Engineer: The target is 1-acyl-sn-glycerol-3-phosphate acyltransferase from Actinomycetota.

Target sequence: MSDDEAGPSAKSTKYGAHRHSAPPTRAALALYAFVRAVLAGFSYLFWRLEVHGREHVPESGSFILAPIHRSNIDTVVVCTCTRRRMRYMGKDTMWKYRWSAWFFSSMGGYPVRRDVADREAMRLSLELAGGTEPIVMFPEGTRRSGPVLRAEDMHDGPAYVACKAGIPIVPVGIGGSEDAMPKGAKGIRPVKLAIDIGTPIHPPKSTTGRVSRRAVRDLTEELRAEIQVLFDRSQERVGKPNPPP

Starting minibinder: MKIIRVDARVPLSPENIGRTHAFRNRENDTYAIVQQYPDHVVVRVKDFRRPASKQPNAKAEVPIAAIRRGPVTVTLVDPDGEYAYRVTLRAAR

Here is the predicted structure of the unmutated complex.
Amino acid sequence: MSDDEAGPSAKSTKYGAHRHSAPPTRAALALYAFVRAVLAGFSYLFWRLEVHGREHVPESGSFILAPIHRSNIDTVVVCTCTRRRMRYMGKDTMWKYRWSAWFFSSMGGYPVRRDVADREAMRLSLELAGGTEPIVMFPEGTRRSGPVLRAEDMHDGPAYVACKAGIPIVPVGIGGSEDAMPKGAKGIRPVKLAIDIGTPIHPPKSTTGRVSRRAVRDLTEELRAEIQVLFDRSQERVGKPNPPP
Amino acid sequence: MKIIRVDARVPLSPENIGRTHAFRNRENDTYAIVQQYPDHVVVRVKDFRRPASKQPNAKAEVPIAAIRRGPVTVTLVDPDGEYAYRVTLRAAR
């Protein structure tokens, strides 16, 4: 009885490990730049997008872009925050075929499985944070609704990665996106959007490499408050001011 | 020297420990950001009309007991000394 070598699903395993932490190829960067230009152009024309605070985005090194999340279009429009390729979490089934694996990896996507308590997603995020490319992490974990970022909806993941890797978090408010494509909607509406990019929030310096739970909790609350201010401002720009607290 | 005032009506109840609230002076597009701890609050300021390098980077700590006795005003000055930001802390009902 011969042992058939199990056909390598090495593409998905290797793909998750090797390609996501390696420096991008010139071809991947060129494809990213082209797709970004198309999406940015569409966002400027269809949504009349305003972007404020681009000068706050670090020009080099890794950082965490931490936007509010109210709509699926948030993942699209944040590409206008910087011309640098950013890394996004994507469902691992998007890497099923060779062509889609190439495409989503070129876009900066990295595959995660939601059913394993986010440990693999955290591992990949920390690995990428040790590199040179920025990472997009939505601190609310999923799309939420309404004008308030509630403390109970905030996840510690972005703050933990920032503290562990020693990289800053850039808070981002996005106004109008809930109206453009609300949760559960099938289409997009041509309403005005605005993005406000805050100044980087730096984690406390660690001399031991250990991450304080208090530091993570405090940074998460600081992040929440900064995003809330930026969200309120961006909502005002699009003519839909959030109610005062 | 220019003086910008921000009024902050802080909810001081115990369920707000660890929470952060922002208060705006709309005329000057300036925020006071107030984080509550068990016995004090920490106040910082952001002035959106000015570049990040010209923002106050200092924080003020104010005991909650002092705020309960009456309004407390703290002053944060920008790095160049051009602006003073006076935040008046009051207990909210």

Analyst: Every structure and every effect on binding here is a computational prediction, not a measurement.

Engineer: The binder's Asp29 forms a salt bridge with the target's Arg233, and its Ile33 grazes the target's Glu226. What is the net effect of Asp29Gln with Ile33Val?

Analyst: A large predicted loss in binding, so the starting design remains the baseline. No reliable pose emerges. Neutralizing Asp29 may be responsible, but the two mutations cannot be separated.

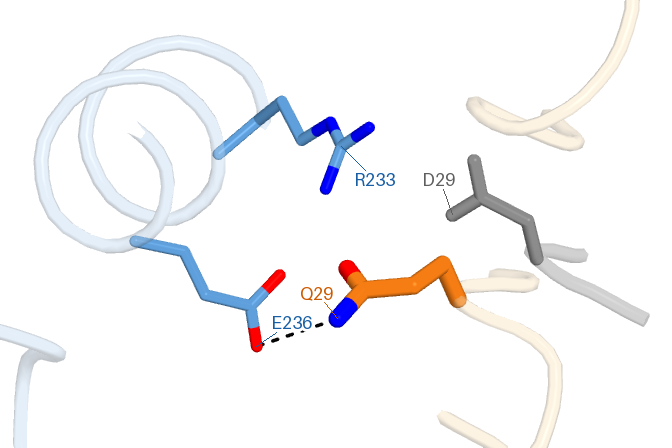
Asp29Gln beside target Arg233 and Glu236, with the old side chain gray, the new one orange and target residues blue. The close-ups each come from a single predicted structure, whose polar contacts are dashed; the description keeps to bonds found in a majority of the models.

Engineer: How does Asp29Arg with Tyr37Phe compare with the baseline? Tyr37, in a binder loop, just brushes the target's Asp218.

Analyst: It falls far short in predicted affinity, and its placement is again uncertain. Arginine would plausibly repel the target's Arg233, though Tyr37Phe could contribute.

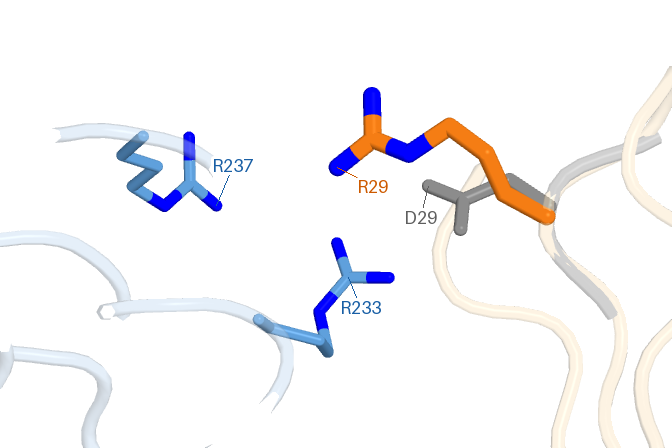
Asp29Arg, laid onto the earlier design's pose, with target Arg233 and Arg237.

Engineer: Thr20, on the binder's second strand, hydrogen-bonds to target Glu221 and rests against it and Ala225. The binder's Val42 has no lasting target contact. Is Thr20Ile with Val42Ile a help, a hindrance or neither?

Analyst: A predicted help, and both mutations enter the baseline. Ile20 gives up the side-chain hydrogen bond, keeps backbone bonds to target Glu221 and Arg224, and adds packing against Glu222. The binder's Arg19 gains a salt bridge to target Glu221, while its Lys46 and Phe48 shed some contacts. Broader packing along the target helix may outweigh those losses, although Val42Ile could also matter.

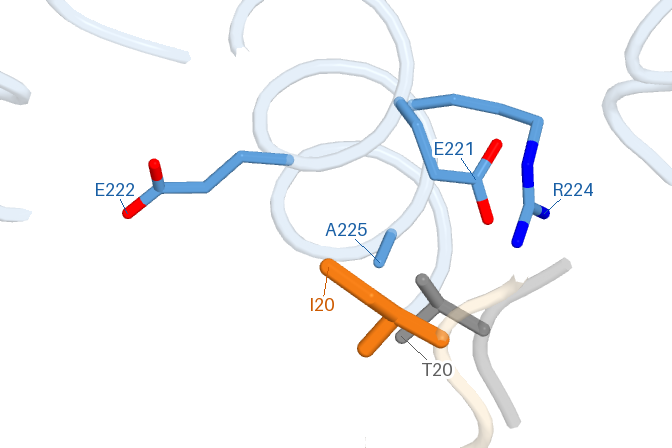
Thr20Ile with target Glu221, Glu222, Arg224 and Ala225.

Engineer: Ile33, on the binder's third strand, now has no consistent target contact. What affinity change is expected from Ile33Leu?

Analyst: An increase is expected, and the baseline takes it on. Leu33 lightly touches target Glu226 and Val229. Its different branching may fit better, but such faint contacts explain little.

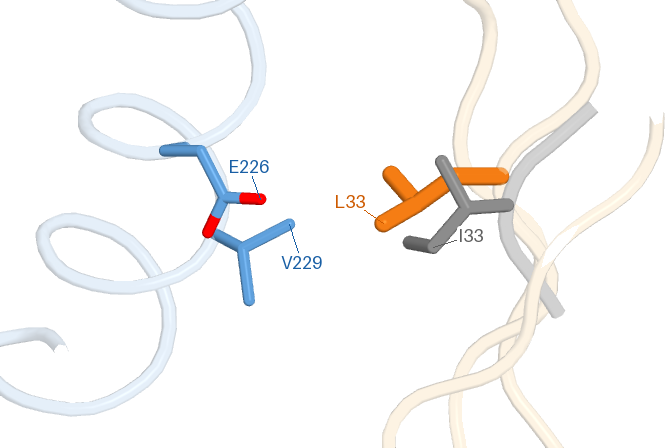
Ile33Leu with target Glu226 and Val229.

Engineer: The binder's Gly18 skims target Glu221, and its Asp29 still pairs with target Arg233. What is the net effect of Gly18Ala with Asp29Trp?

Analyst: A large loss in modelled binding. Ala18 grazes target Asp218 and Glu221, while Trp29 lies against target Glu236 and the salt bridge disappears. Every design replacing Asp29 fares badly, suggesting that its charge matters, though each carries a second mutation.

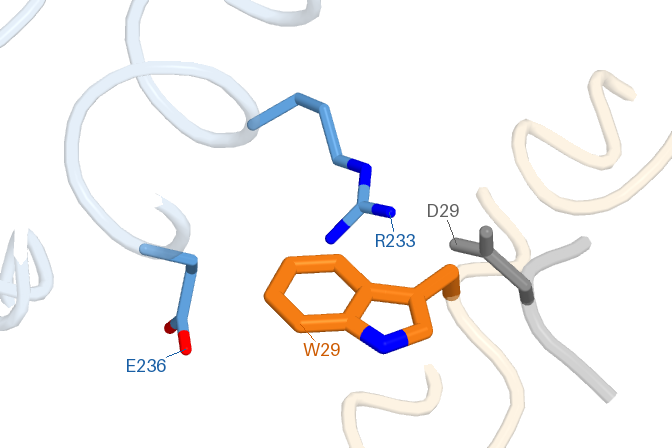
Asp29Trp with target Arg233 and Glu236.

Engineer: Phe48, in a binder loop, sits against target Val229 and Arg233. How does Phe48Ala compare with the baseline?

Analyst: Its predicted binding falls far short, with no dependable pose. A methyl group probably cannot replace the ring's cover over the valine and the arginine's hydrocarbon stem.

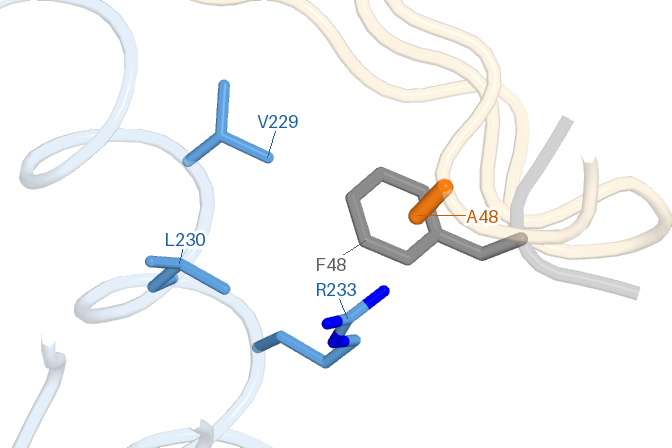
Phe48Ala with target Val229, Leu230 and Arg233.

Engineer: Arg44, on the binder's fourth strand, makes a salt bridge to target Glu226. What is your verdict on Arg44His?

Analyst: A hindrance, by prediction. His44 hardly reaches that glutamate. Being shorter and mostly uncharged, histidine is probably a poor substitute in an ion pair.

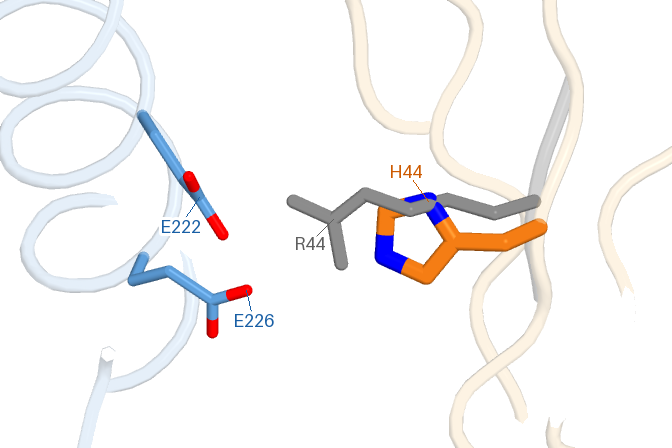
Arg44His with target Glu222 and Glu226.

Engineer: Returning to the binder's ring against target Val229 and Arg233, what change is expected from Phe48Trp?

Analyst: A large decrease in computed affinity. Trp48 contacts the target's His56, Gly198, Leu230 and Arg233 but leaves Val229. The bulkier ring seems to sit differently, and touching more residues apparently does not compensate.

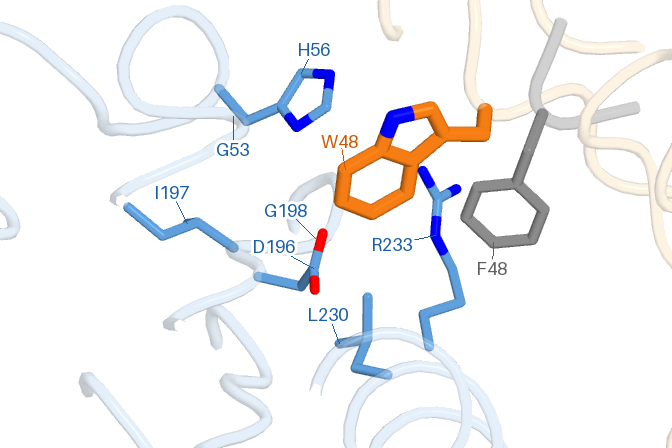
Phe48Trp with target residues including His56, Gly198, Leu230 and Arg233.

Engineer: Lys46, on the binder's fourth strand, also pairs with target Glu226. What is the net effect of Lys46Glu?

Analyst: A large predicted loss. Glu46 puts a negative charge beside that glutamate, likely turning attraction into repulsion.

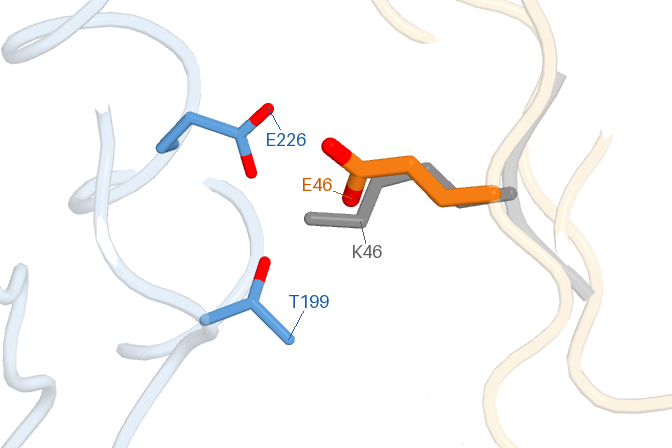
Lys46Glu with target Thr199 and Glu226.

Engineer: The binder's Ala22 brushes target Val229 and Pro245, and its loop residue Arg26 forms a salt bridge with target Glu236. How does Ala22Leu with Arg26Glu compare?

Analyst: It is predicted to fall far below the baseline. Leu22 settles against target Gln228, Val229 and Pro245, but Glu26 loses the bridge and only skims target Pro244. The binder's Arg19 loses its bridge too. Charge reversal, crowding by leucine or both could be responsible.

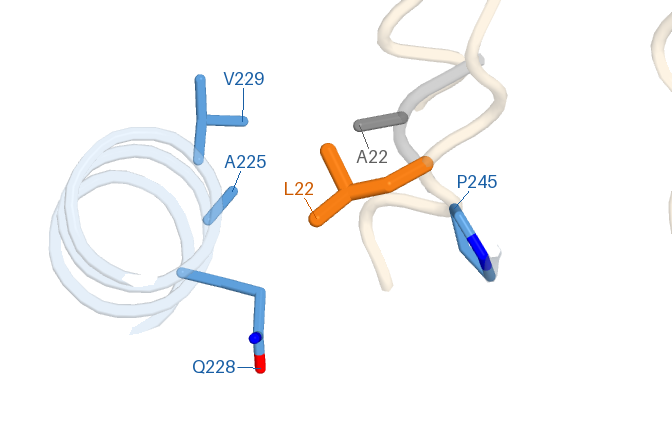
Ala22Leu with target Ala225, Gln228, Val229 and Pro245.

Engineer: Does Lys46Tyr with Ala52Thr help or hinder? The lysine pairs with target Glu226, and the alanine, in a binder loop, grazes target Thr199.

Analyst: It greatly hinders predicted binding, and the binder cannot be placed with confidence. As with Lys46Glu, losing the positive charge is a plausible cause, though Ala52Thr may share the blame.

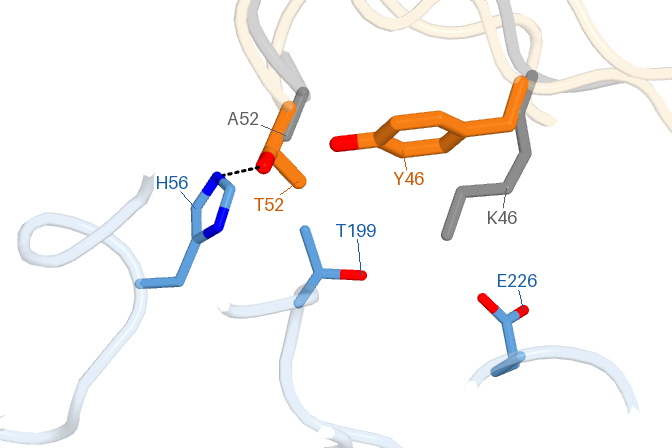
Lys46Tyr and Ala52Thr with target His56, Thr199 and Glu226.

Engineer: Arg24, on the binder's second strand, bridges to target Glu236 but lies near the target's like-charged Arg233. The binder's Leu33 lightly touches target Glu226 and Val229. What change is expected from Arg24Ala with Leu33Met?

Analyst: None to speak of in predicted affinity, so the baseline stays. Ala24 loses steady contact, while Met33 presses against target Ala225 and Val229. The arginine's attraction and repulsion may roughly cancel, or methionine may offset a loss.

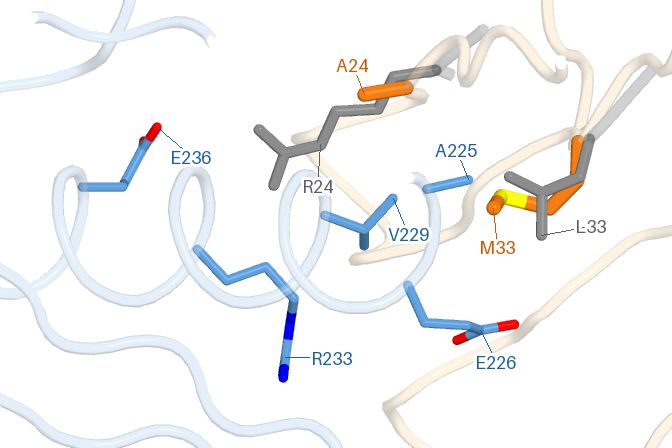
Leu33Met and Arg24Ala with target Ala225, Glu226, Val229, Arg233 and Glu236.

Engineer: Tyr31, on the binder's third strand, lies against target Val229 and Arg233. What is the net effect of Tyr31Trp?

Analyst: Essentially no predicted effect, and it is not carried forward. Trp31 keeps both contacts and adds target Asp232, suggesting room for either aromatic ring.

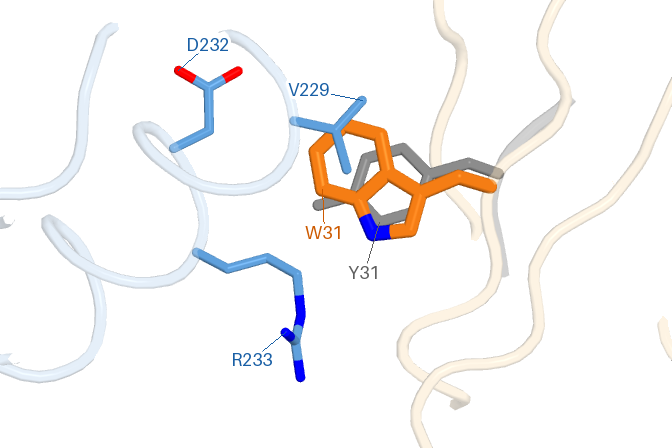
Tyr31Trp with target Val229, Asp232 and Arg233.

Engineer: The binder's Phe48 shares target Val229 and Arg233 with that tyrosine. How does Phe48Tyr compare?

Analyst: It closely matches the baseline in modelled binding, so phenylalanine stays. Tyr48 holds the same contacts. Taken with alanine and tryptophan, this suggests a preference for a single six-membered ring.

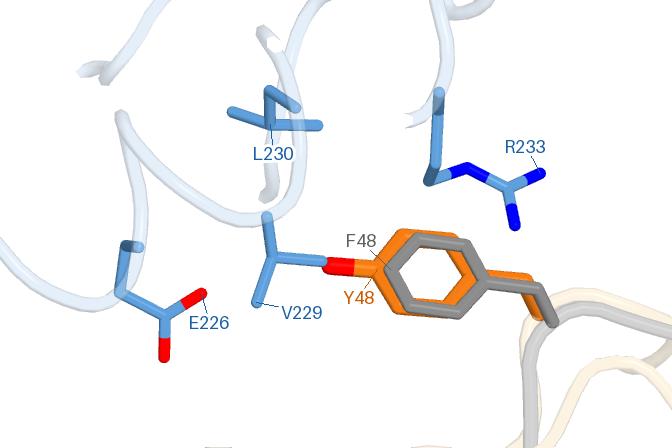
Phe48Tyr with target Glu226, Val229, Leu230 and Arg233.

Engineer: In the baseline, neither Gln35 on the binder's third strand nor Tyr37 in the following loop keeps contact with the target. What is your verdict on Gln35Phe with Tyr37Lys?

Analyst: A predicted help, and both join the baseline. Phe35 rests against target Asp218, and Lys37 forms a salt bridge with it, despite the target's positive Arg214 nearby. Together they appear to extend the interface, though neither can be credited alone.

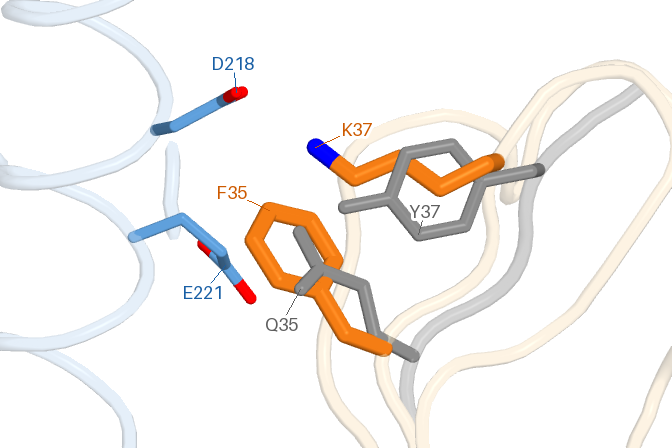
Gln35Phe and Tyr37Lys with target Asp218 and Glu221.

Engineer: Which design is best overall?

Analyst: The one carrying Thr20Ile, Ile33Leu, Gln35Phe, Tyr37Lys and Val42Ile. Its predicted binding is far better than the starting design's, and its interface is modelled with confidence.

Final sequence: MKIIRVDARVPLSPENIGRIHAFRNRENDTYALVFQKPDHVIVRVKDFRRPASKQPNAKAEVPIAAIRRGPVTVTLVDPDGEYAYRVTLRAAR

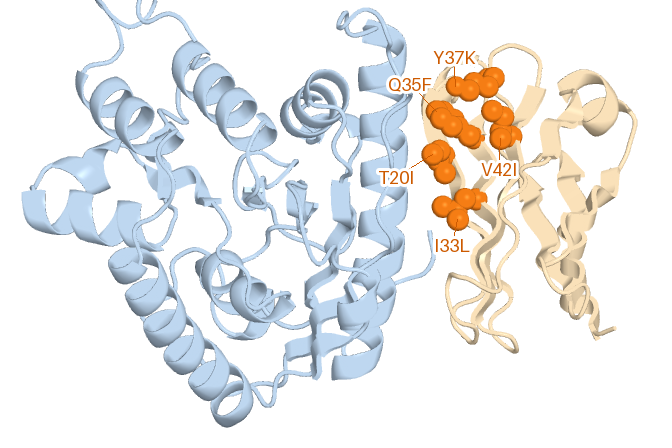
The whole final complex, with the target pale blue, the binder pale orange and side chains that differ from the start as orange spheres.

Engineer: What does this target want from a binder?

Analyst: The predictions favor strands that match the charges along its helical surface. That means positive side chains at binder positions 44 and 46 facing target Glu226, probably an acid at 29 facing target Arg233, and perhaps arginine at 26 facing target Glu236.

They also favor aromatic cover over target Val229 and Arg233: phenylalanine or tyrosine at binder position 48, and tyrosine or tryptophan at 31, with leucine preferred over isoleucine at 33. Binder position 20 supplies backbone hydrogen bonds, and isoleucine there looks useful, as do Phe35 and Lys37 beside target Asp218, though that evidence comes from paired mutations.

The predictions argue against alanine or tryptophan at binder position 48, and against removing or reversing the charges at 29, 44 and 46. Added contacts alone do not ensure better predicted binding.